The target is 4-carboxymuconolactone decarboxylase from Nocardioidaceae.

Target sequence: MSVLSDLESSDDPTVRQGLATRRAVLGEAYVRRTLEREAGPGDEQQHLLTGQVWGTLWNREALDRRSRSLVTIALLVAGGHGDELEAHVLGGLRNGLTAEEITEVAIHCGAYCGAPVGLAGMRRVKAALARAATTA

Starting minibinder sequence: SEGLLMYAGYYLNNIEFESEKDIEYFAKDVNSDLDSAAKLMEEAYKKVLKNLKSEEEKERLKKRAEKMAKYMKKAIEKREAKQ

A model of the two together, with the target as the first chain:
């Protein structure tokens, strides 16, 4: 059974809602690439994350999905988490962020977290945007 | 929207279309019906093609777009057969 299939069929409605939210934010392509693999020991972490992050945190109403994407991108730049950063750049584009807004976040992080952090994040932001390659 | 157009470009550049199901995933990801999804992909194709510099890259993109168009046509035909 795949990790994705196990999440889809979870008895916990928060996990099922979390998977739906994760798809809405990051897209079906990302979810399939990441979770369509054989389930094994340690994949309980995916159930916890799907429920806690996607089923709970992302559904809190004080920030809308667009604003949560901006916050999340900033945190991923600051933390140096490039692979997840690229996923959230692409997710941001499908959820109403512009390339200009996303690059602005990396600039902001450079001012508050130090130039090397911001520059590293900007390289990954640019890499994700280049994979979209639709700039006029 | 500009973000959705860029995301369609990402799909075109990075996602292999191997079945009609991949078209359904694309349409879902851009929050569109099949007709709107097809138009968005055509627009993305034109913009990506315009930005490419080499004929090799252009030919590779054209082959990818032809494959996608094949499955898009099949997906639309399947929908119409159910109506």
């Amino acid at each position: 059974m795949s990790v994705l299939s196990d999440l889809e069929s979870s008895d916990d409605p928060t996990v099922r809602q979390g998977l739906a939210t994760r798809r809405a934010v990051l897209g079906e392509a990302y979810v399939r690439r990441t979770l369509e693999r054989e389930a094994g020991p340690g994949d309980e972490q995916q159930h916890l994350l799907t429920g806690q992050v996607w089923g709970t945190l992302w559904n809190r109403e004080a920030l809308d999905r667009r604003s949560r994407s901006l916050v999340t991108i900033a945190l991923l730049v600051a933390g140096g988490h490039g692979d997840e950063l690229e996923a959230h750049v692409l997710g941001g584009l499908r959820n109403g962020l512009t390339a200009e807004e996303i690059t602005e976040v990396a600039i902001h992080c450079g001012a508050y977290c130090g130039a090397p952090v911001g520059l590293a994040g900007m390289r990954r932001v640019k890499a994700a945007l280049a994979r979209a390659a639709t700039t006029a | 929207s500009e973000g959705l157009l860029m995301y369609a470009g990402y799909y075109l550049n990075n996602i292999e279309f191997e079945s009609e199901k991949d078209i359904e995933y694309f349409a879902k990801d851009v929050n569109s019906d099949l007709d709107s999804a097809a138009k968005l992909m055509e627009e993305a194709y034109k913009k990506v093609l315009k930005n490419l510099k080499s004929e090799e890259e252009k030919e590779r993109l054209k082959k990818r777009a032809e494959k996608m168009a094949k499955y898009m046509k099949k997906a639309i035909e399947k929908r119409e057969a159910k109506q």

All structures and outcomes here are computed rather than measured, so every verdict on binding is a prediction.

The first step makes Tyr10Arg in helix 1 of the starting binder, which is the template until a better design replaces it. The substitution is predicted to be very harmful. Tyr10 hydrogen-bonds to the target's Arg33 and packs against its Leu90, Arg131 and Ala132, whereas the variant has no reliable pose. Trading an aromatic ring for a positive charge probably suits this arginine-flanked site poorly.

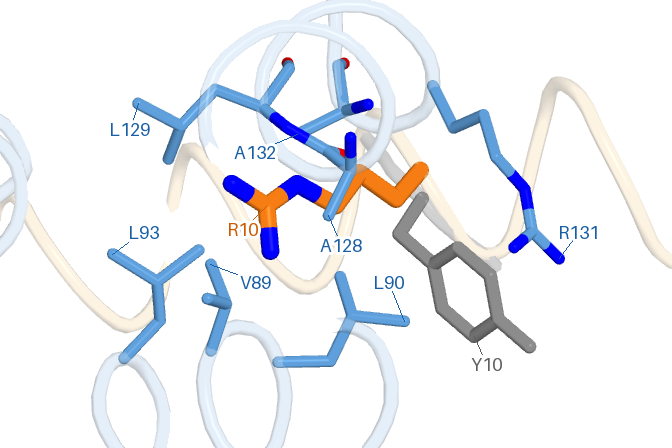
Tyr10Arg is overlaid on the template's pose near the target's Leu90, Arg131 and Ala132, with the old side chain gray, the new one orange and target residues blue. Each close-up shows one of several predicted models, with close polar atoms joined by dashes; the text counts only contacts that most of the models share.

Gly3Asp and Met6Gln, made together in helix 1, are expected to hurt badly. Gly3 only grazes the target's Leu93 and Leu97, while Met6 rests against its Leu93, Ala99 and Ala132. Both substitutions bring polar groups to a nonpolar surface, and either could explain why the variant cannot be placed with confidence.

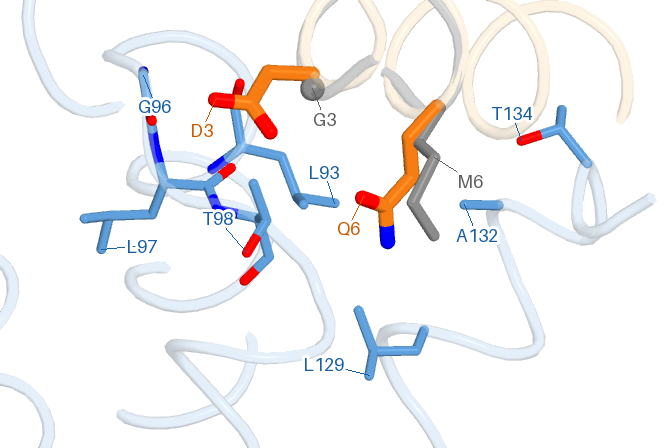
Gly3Asp and Met6Gln are overlaid on the template's pose near the target's Leu93, Leu97 and Ala132.

Asn13Arg, also in helix 1, is predicted to be harmless but no improvement. Asn13 hydrogen-bonds to the target backbone at Arg131 and Ala132, and the longer arginine reaches the backbone of Ala130 instead. The binder's Asp29 also loses its bond to the target's Ala29. The exchange appears roughly even, and it is not kept.

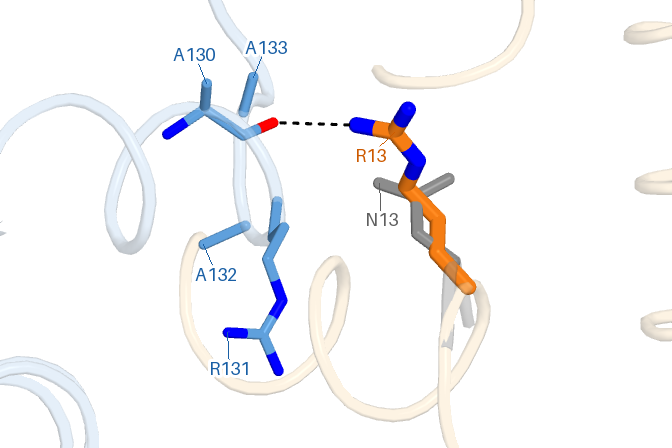
Asn13Arg is shown with target residues Ala130 to Ala133.

Leu5Met is expected to make little difference. Either side chain at this helix 1 position merely brushes the target's Thr134, so swapping one nonpolar group for another probably has little to act on. The template keeps Leu5.

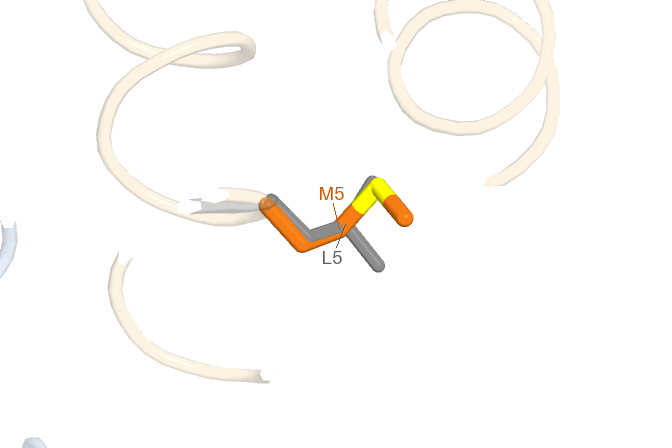
Leu5Met is shown with no target residue close enough to be drawn.

The next step, Gly9Ala in helix 1, is expected to help. Glycine hardly reaches the target's Arg131, Ala132 and Thr134, but the added methyl group packs on Ala132. The binder's Asn51 also gains contacts with the target's Thr135 and Ala136, although Tyr7 leaves the target's Leu90 and Asn13 loses its bond to Arg131. Alanine plausibly fills a small gap while steadying the helix. This variant becomes the template.

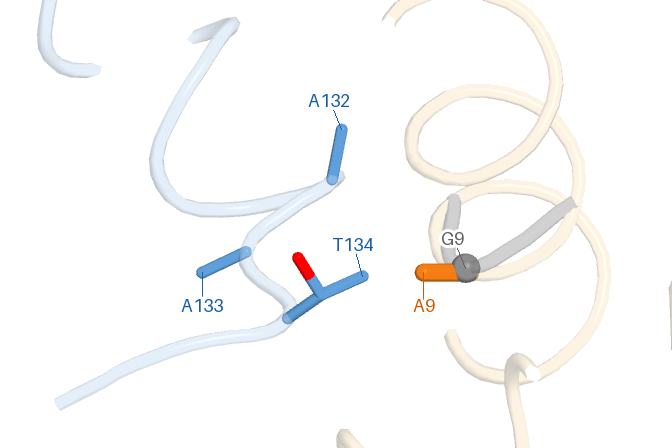
Gly9Ala is shown with the target's Ala132, Ala133 and Thr134.

For Met6Phe, the prediction is severe harm. Methionine's fit against the target's Leu93, Ala99 and Ala132 gives way to an uncertain pose. Phenylalanine is also hydrophobic, so the site seems to select for shape, favoring a flexible chain over a broad, rigid ring.

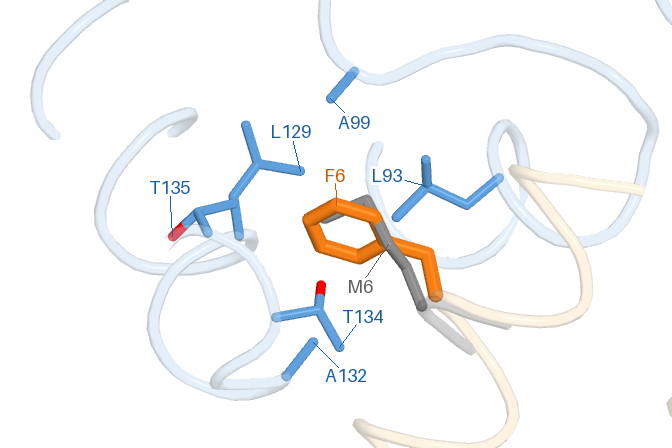
Met6Phe is shown with the target's Leu93, Ala99, Leu129 and Ala132.

Asn51Tyr, in helix 3, is predicted to be harmful. Asn51 packs on the target's Thr135 and Ala136 and hydrogen-bonds to their backbone, while tyrosine only skims Ala133 to Thr135. The binder's Asn14 also stops packing on the target's Arg131. The ring may be too bulky to settle against the end of the target chain.

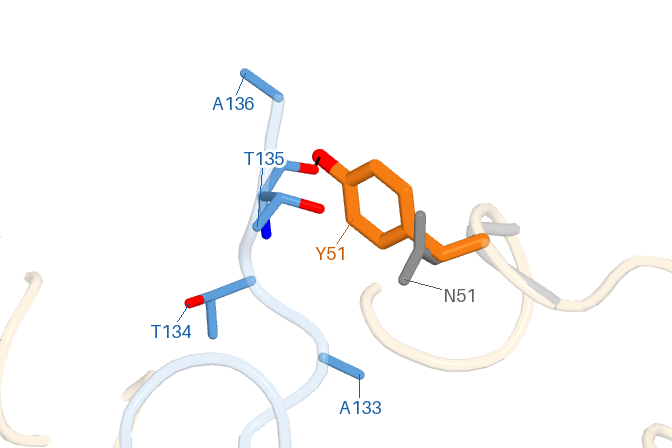
Asn51Tyr is shown with target residues Ala133 to Ala136.

Combining Tyr7Phe, Tyr10Met and Asp29Lys is expected to hurt greatly. In the template, Tyr7 lies against the target's Arg94, and Tyr10 spans its Leu90, Arg131 and Ala132. Asp29, in helix 2, hydrogen-bonds to the backbone of the target's Glu28 and Ala29, a role lysine cannot fill because it cannot accept bonds from backbone NH groups. No dependable pose remains, and the blame cannot be divided.

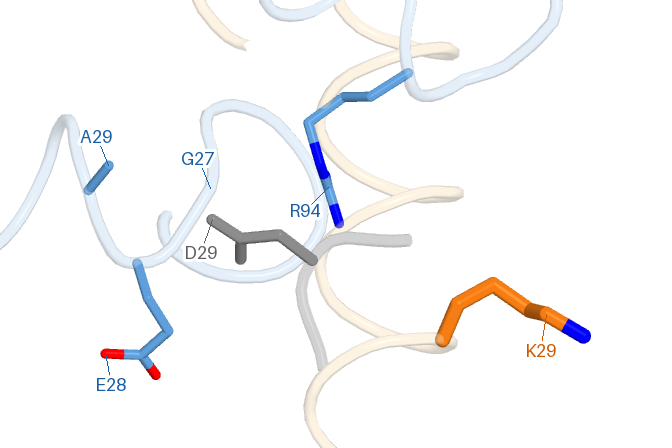
Asp29Lys is overlaid on the template's pose beside the target's Gly27, Glu28, Ala29 and Arg94.

Glu2Tyr, Gly3Tyr and Asn14Glu, all in helix 1, are together predicted to be very harmful. Glu2 and Gly3 lightly touch the target around Leu93 to Ala99, while Asn14 packs on its Arg131 and bonds to that residue's backbone. The variant's placement is uncertain, perhaps because a ring in place of glycine crowds the surface, though no substitution is isolated.

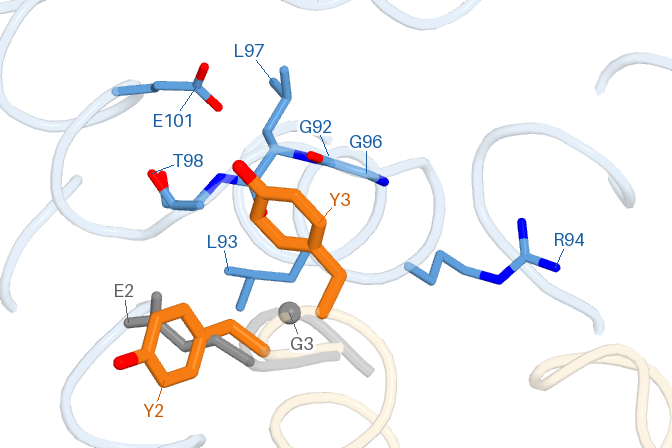
Glu2Tyr and Gly3Tyr are overlaid on the template's pose near the target's Leu93, Arg94, Leu97 and Thr98.

A large loss is also predicted for Met6Ala with Glu20Asp and Lys28Ala. Alanine is probably too short to fill methionine's place by the target's Leu93, Ala99 and Ala132. In helix 2, Lys28Ala removes a salt bridge to the target's Glu28, while Glu20 has no steady contact to lose. Lost packing or lost charge pairing could underlie the poorly defined pose.

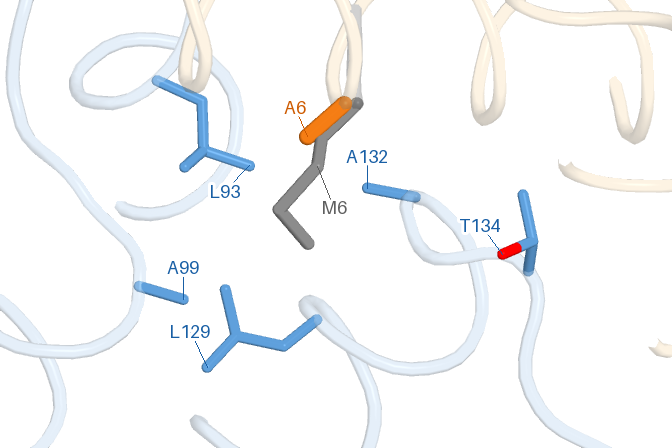
Met6Ala is shown with the target's Leu93, Ala99, Leu129 and Ala132.

The step joining Met6Phe, Asn14Asp and Lys47Leu is expected to hurt severely. In the template, Asn14 contacts the target's Arg131 and Lys47, in helix 3, packs on its Thr134, but the variant has no trustworthy pose. Met6Phe has this effect alone, so little can be learned about its companions.

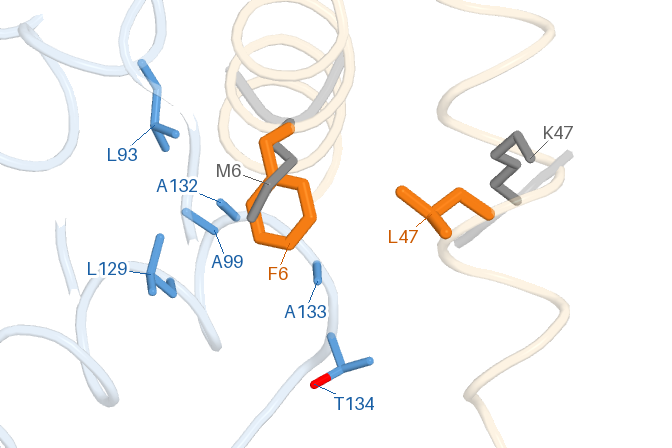
Met6Phe and Lys47Leu are shown with the target's Leu93, Ala99, Ala132 and Thr134.

Ala9Asp, Asn14Val and Asp29Glu are jointly predicted to do great harm. Aspartate puts a charge where Ala9 meets the target's Ala132, and valine cannot keep Asn14's side-chain bond to the target's Arg131. Glutamate retains Asp29's charge but may overreach the target backbone at Glu28 and Ala29. Without a credible pose, these remain possibilities.

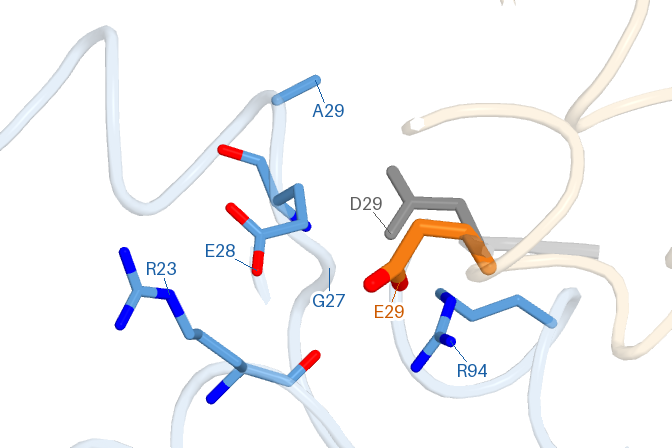
Asp29Glu is overlaid on the template's pose beside the target's Gly27, Glu28, Ala29 and Arg94.

Asn13Arg paired with Asn51Leu is predicted to be helpful. Asn13 barely meets the target in this template, whereas arginine hydrogen-bonds to the backbone of its Ala130 and Ala133. Leu51 gives up asparagine's hydrogen bonds but packs along the target's whole tail, from Ala133 to Ala136, whose methyl groups should suit it. Asn13Arg was neutral before, but in a different template, so the credit stays with the pair. Both are carried forward.

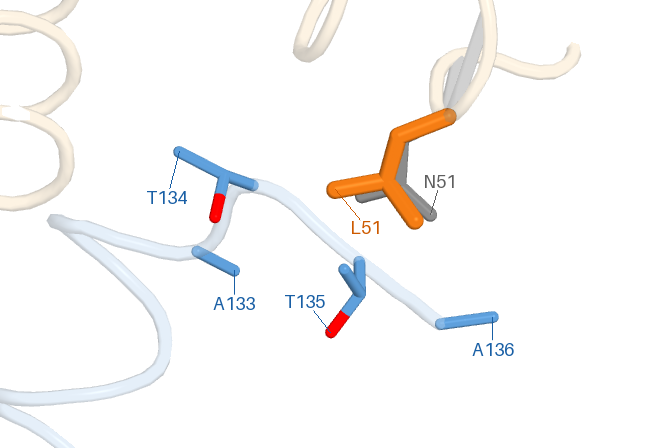
Asn51Leu is shown with target residues Ala133 to Ala136.

Gly3Thr with Arg13Glu is expected to hurt badly. Threonine adds a branched side chain near the target's Leu93 and Leu97. Glutamate cannot donate Arg13's hydrogen bonds to the target's Ala130 and Ala133, and its charge is unfavorable near the carbonyl end of a helix. Either substitution might account for the unresolved pose.

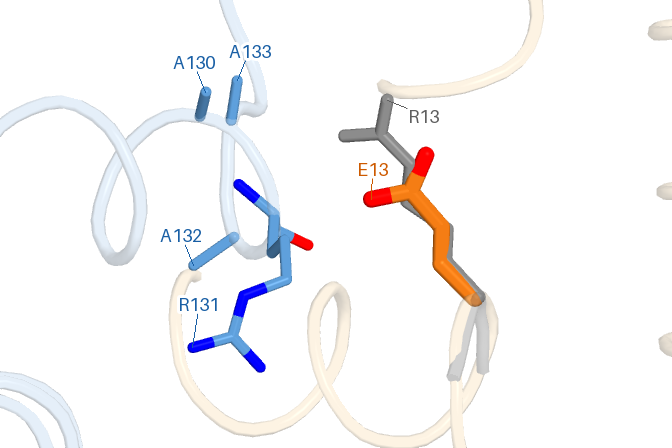
Arg13Glu is overlaid on the template's pose beside target residues Ala130 to Ala133.

Tyr10Gln is predicted to be very harmful. Glutamine still packs on the target's Leu90, Arg131 and Ala132. The binder's Asp29 loses its bond to the target's Ala29, but that happened earlier without harm, so the contacts do not explain the size of the loss. Taken with Tyr10Arg, the result suggests that the broad aromatic face itself matters.

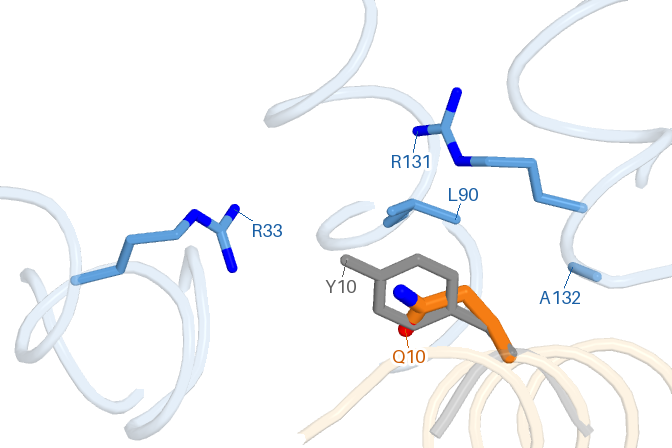
Tyr10Gln is shown with the target's Arg33, Leu90, Arg131 and Ala132.

Together, Glu2Ala and Arg13Asn are expected to hurt considerably. Ala2 removes a like charge near the target's Glu100 and makes no steady contact. Asn13 replaces arginine's bonds to the target's Ala130 and Ala133 with a bond to Ala132 and contacts along Thr134 to Ala136. The binder's Leu4 and Tyr7 gain contacts, while its Lys47 and Leu51 lose the target's Thr134 and Ala136, respectively. The tail may be shifting away from helix 3, though the contacts alone do not settle the cause.

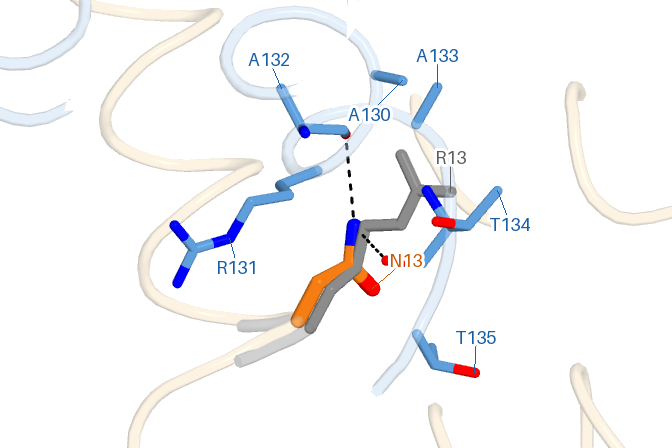
Arg13Asn is shown with target residues Ala130 to Thr135.

The combination of Asn14Met, Lys47Glu and Met68Phe is expected to help. Met14 exchanges a backbone hydrogen bond for packing on the target's Arg131, whose long stem offers nonpolar surface. Glu47 packs on the target's Thr134 as lysine did, and position 68, in helix 4, has no steady target contact before or after. The binder's Arg13 now packs on and bonds to Arg131, and Ala9 again packs on the target's Ala132. A closer fit around Arg131 is a plausible reason, but no single substitution can be credited. All three enter the template.

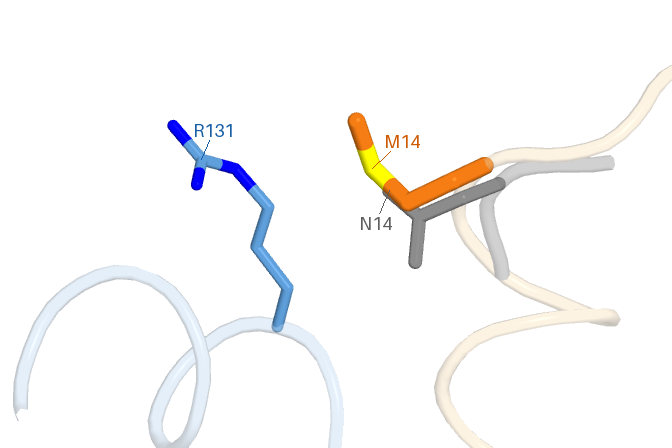
Asn14Met is shown with the target's Arg131.

Arg13Lys with Tyr25Arg is predicted to be very harmful. Lysine keeps the charge but lacks the forked group with which Arg13 bonds to the backbone of the target's Arg131 and Ala133. Tyr25, in helix 2, packs on the target's Glu28 and Arg32, and an arginine there might be repelled by Arg32. The variant has no reliable pose, and the two effects cannot be separated.

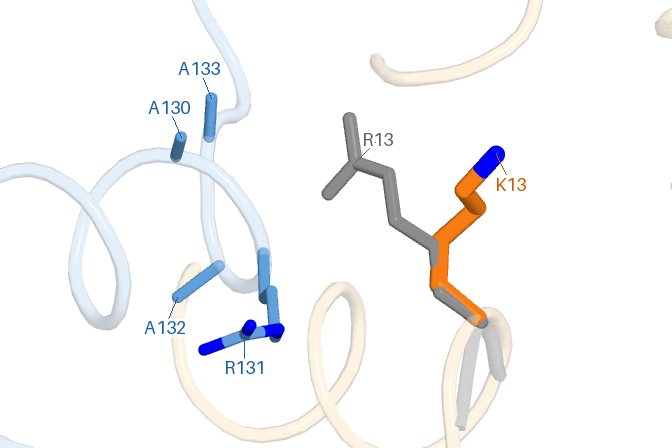
Arg13Lys is overlaid on the template's pose beside target residues Ala130 to Ala133.

The best design carries Gly9Ala, Asn13Arg, Asn14Met, Lys47Glu, Asn51Leu and Met68Phe. It has a confidently modeled interface and is predicted to bind far better than the starting design.

Final sequence: SEGLLMYAAYYLRMIEFESEKDIEYFAKDVNSDLDSAAKLMEEAYKEVLKLLKSEEEKERLKKRAEKFAKYMKKAIEKREAKQ

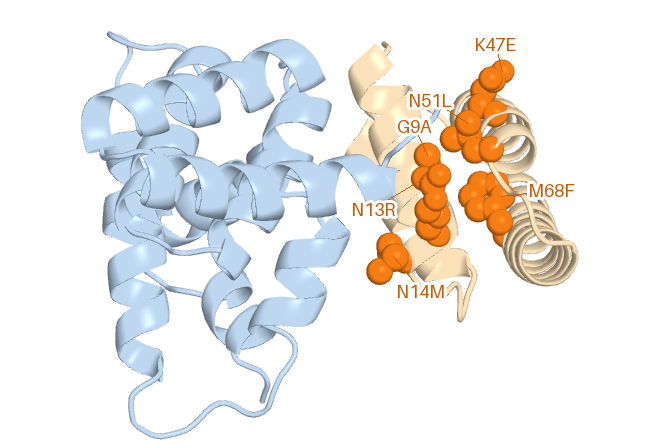
The final complex is shown with the target pale blue, the binder pale orange and side chains that differ from the start as orange spheres.

The predictions favor a binder whose first helix fits closely against the target's Leu90, Leu93 and Arg131 to Ala132. The clearest preferences, each tested alone, are for flexible, nonpolar methionine at binder position 6, aromatic tyrosine at 10 and alanine over glycine at 9. With evidence from combined substitutions, they also favor Arg13 donating hydrogen bonds to the target backbone, Met14 lying on the target's Arg131 and Leu51 following its tail. In helix 2, Tyr25 packs on the target's Glu28 and Arg32, Asp29 bonds to the backbone of its Glu28 and Ala29, and Asp22 forms a salt bridge with its Arg32, though none is tested alone.

The predictions disfavor phenylalanine at 6, tyrosine at 51, and arginine or glutamine at 10. Replacing Gly3, Tyr25 or Asp29 also calls for caution, since every combination that does so is predicted to be very harmful.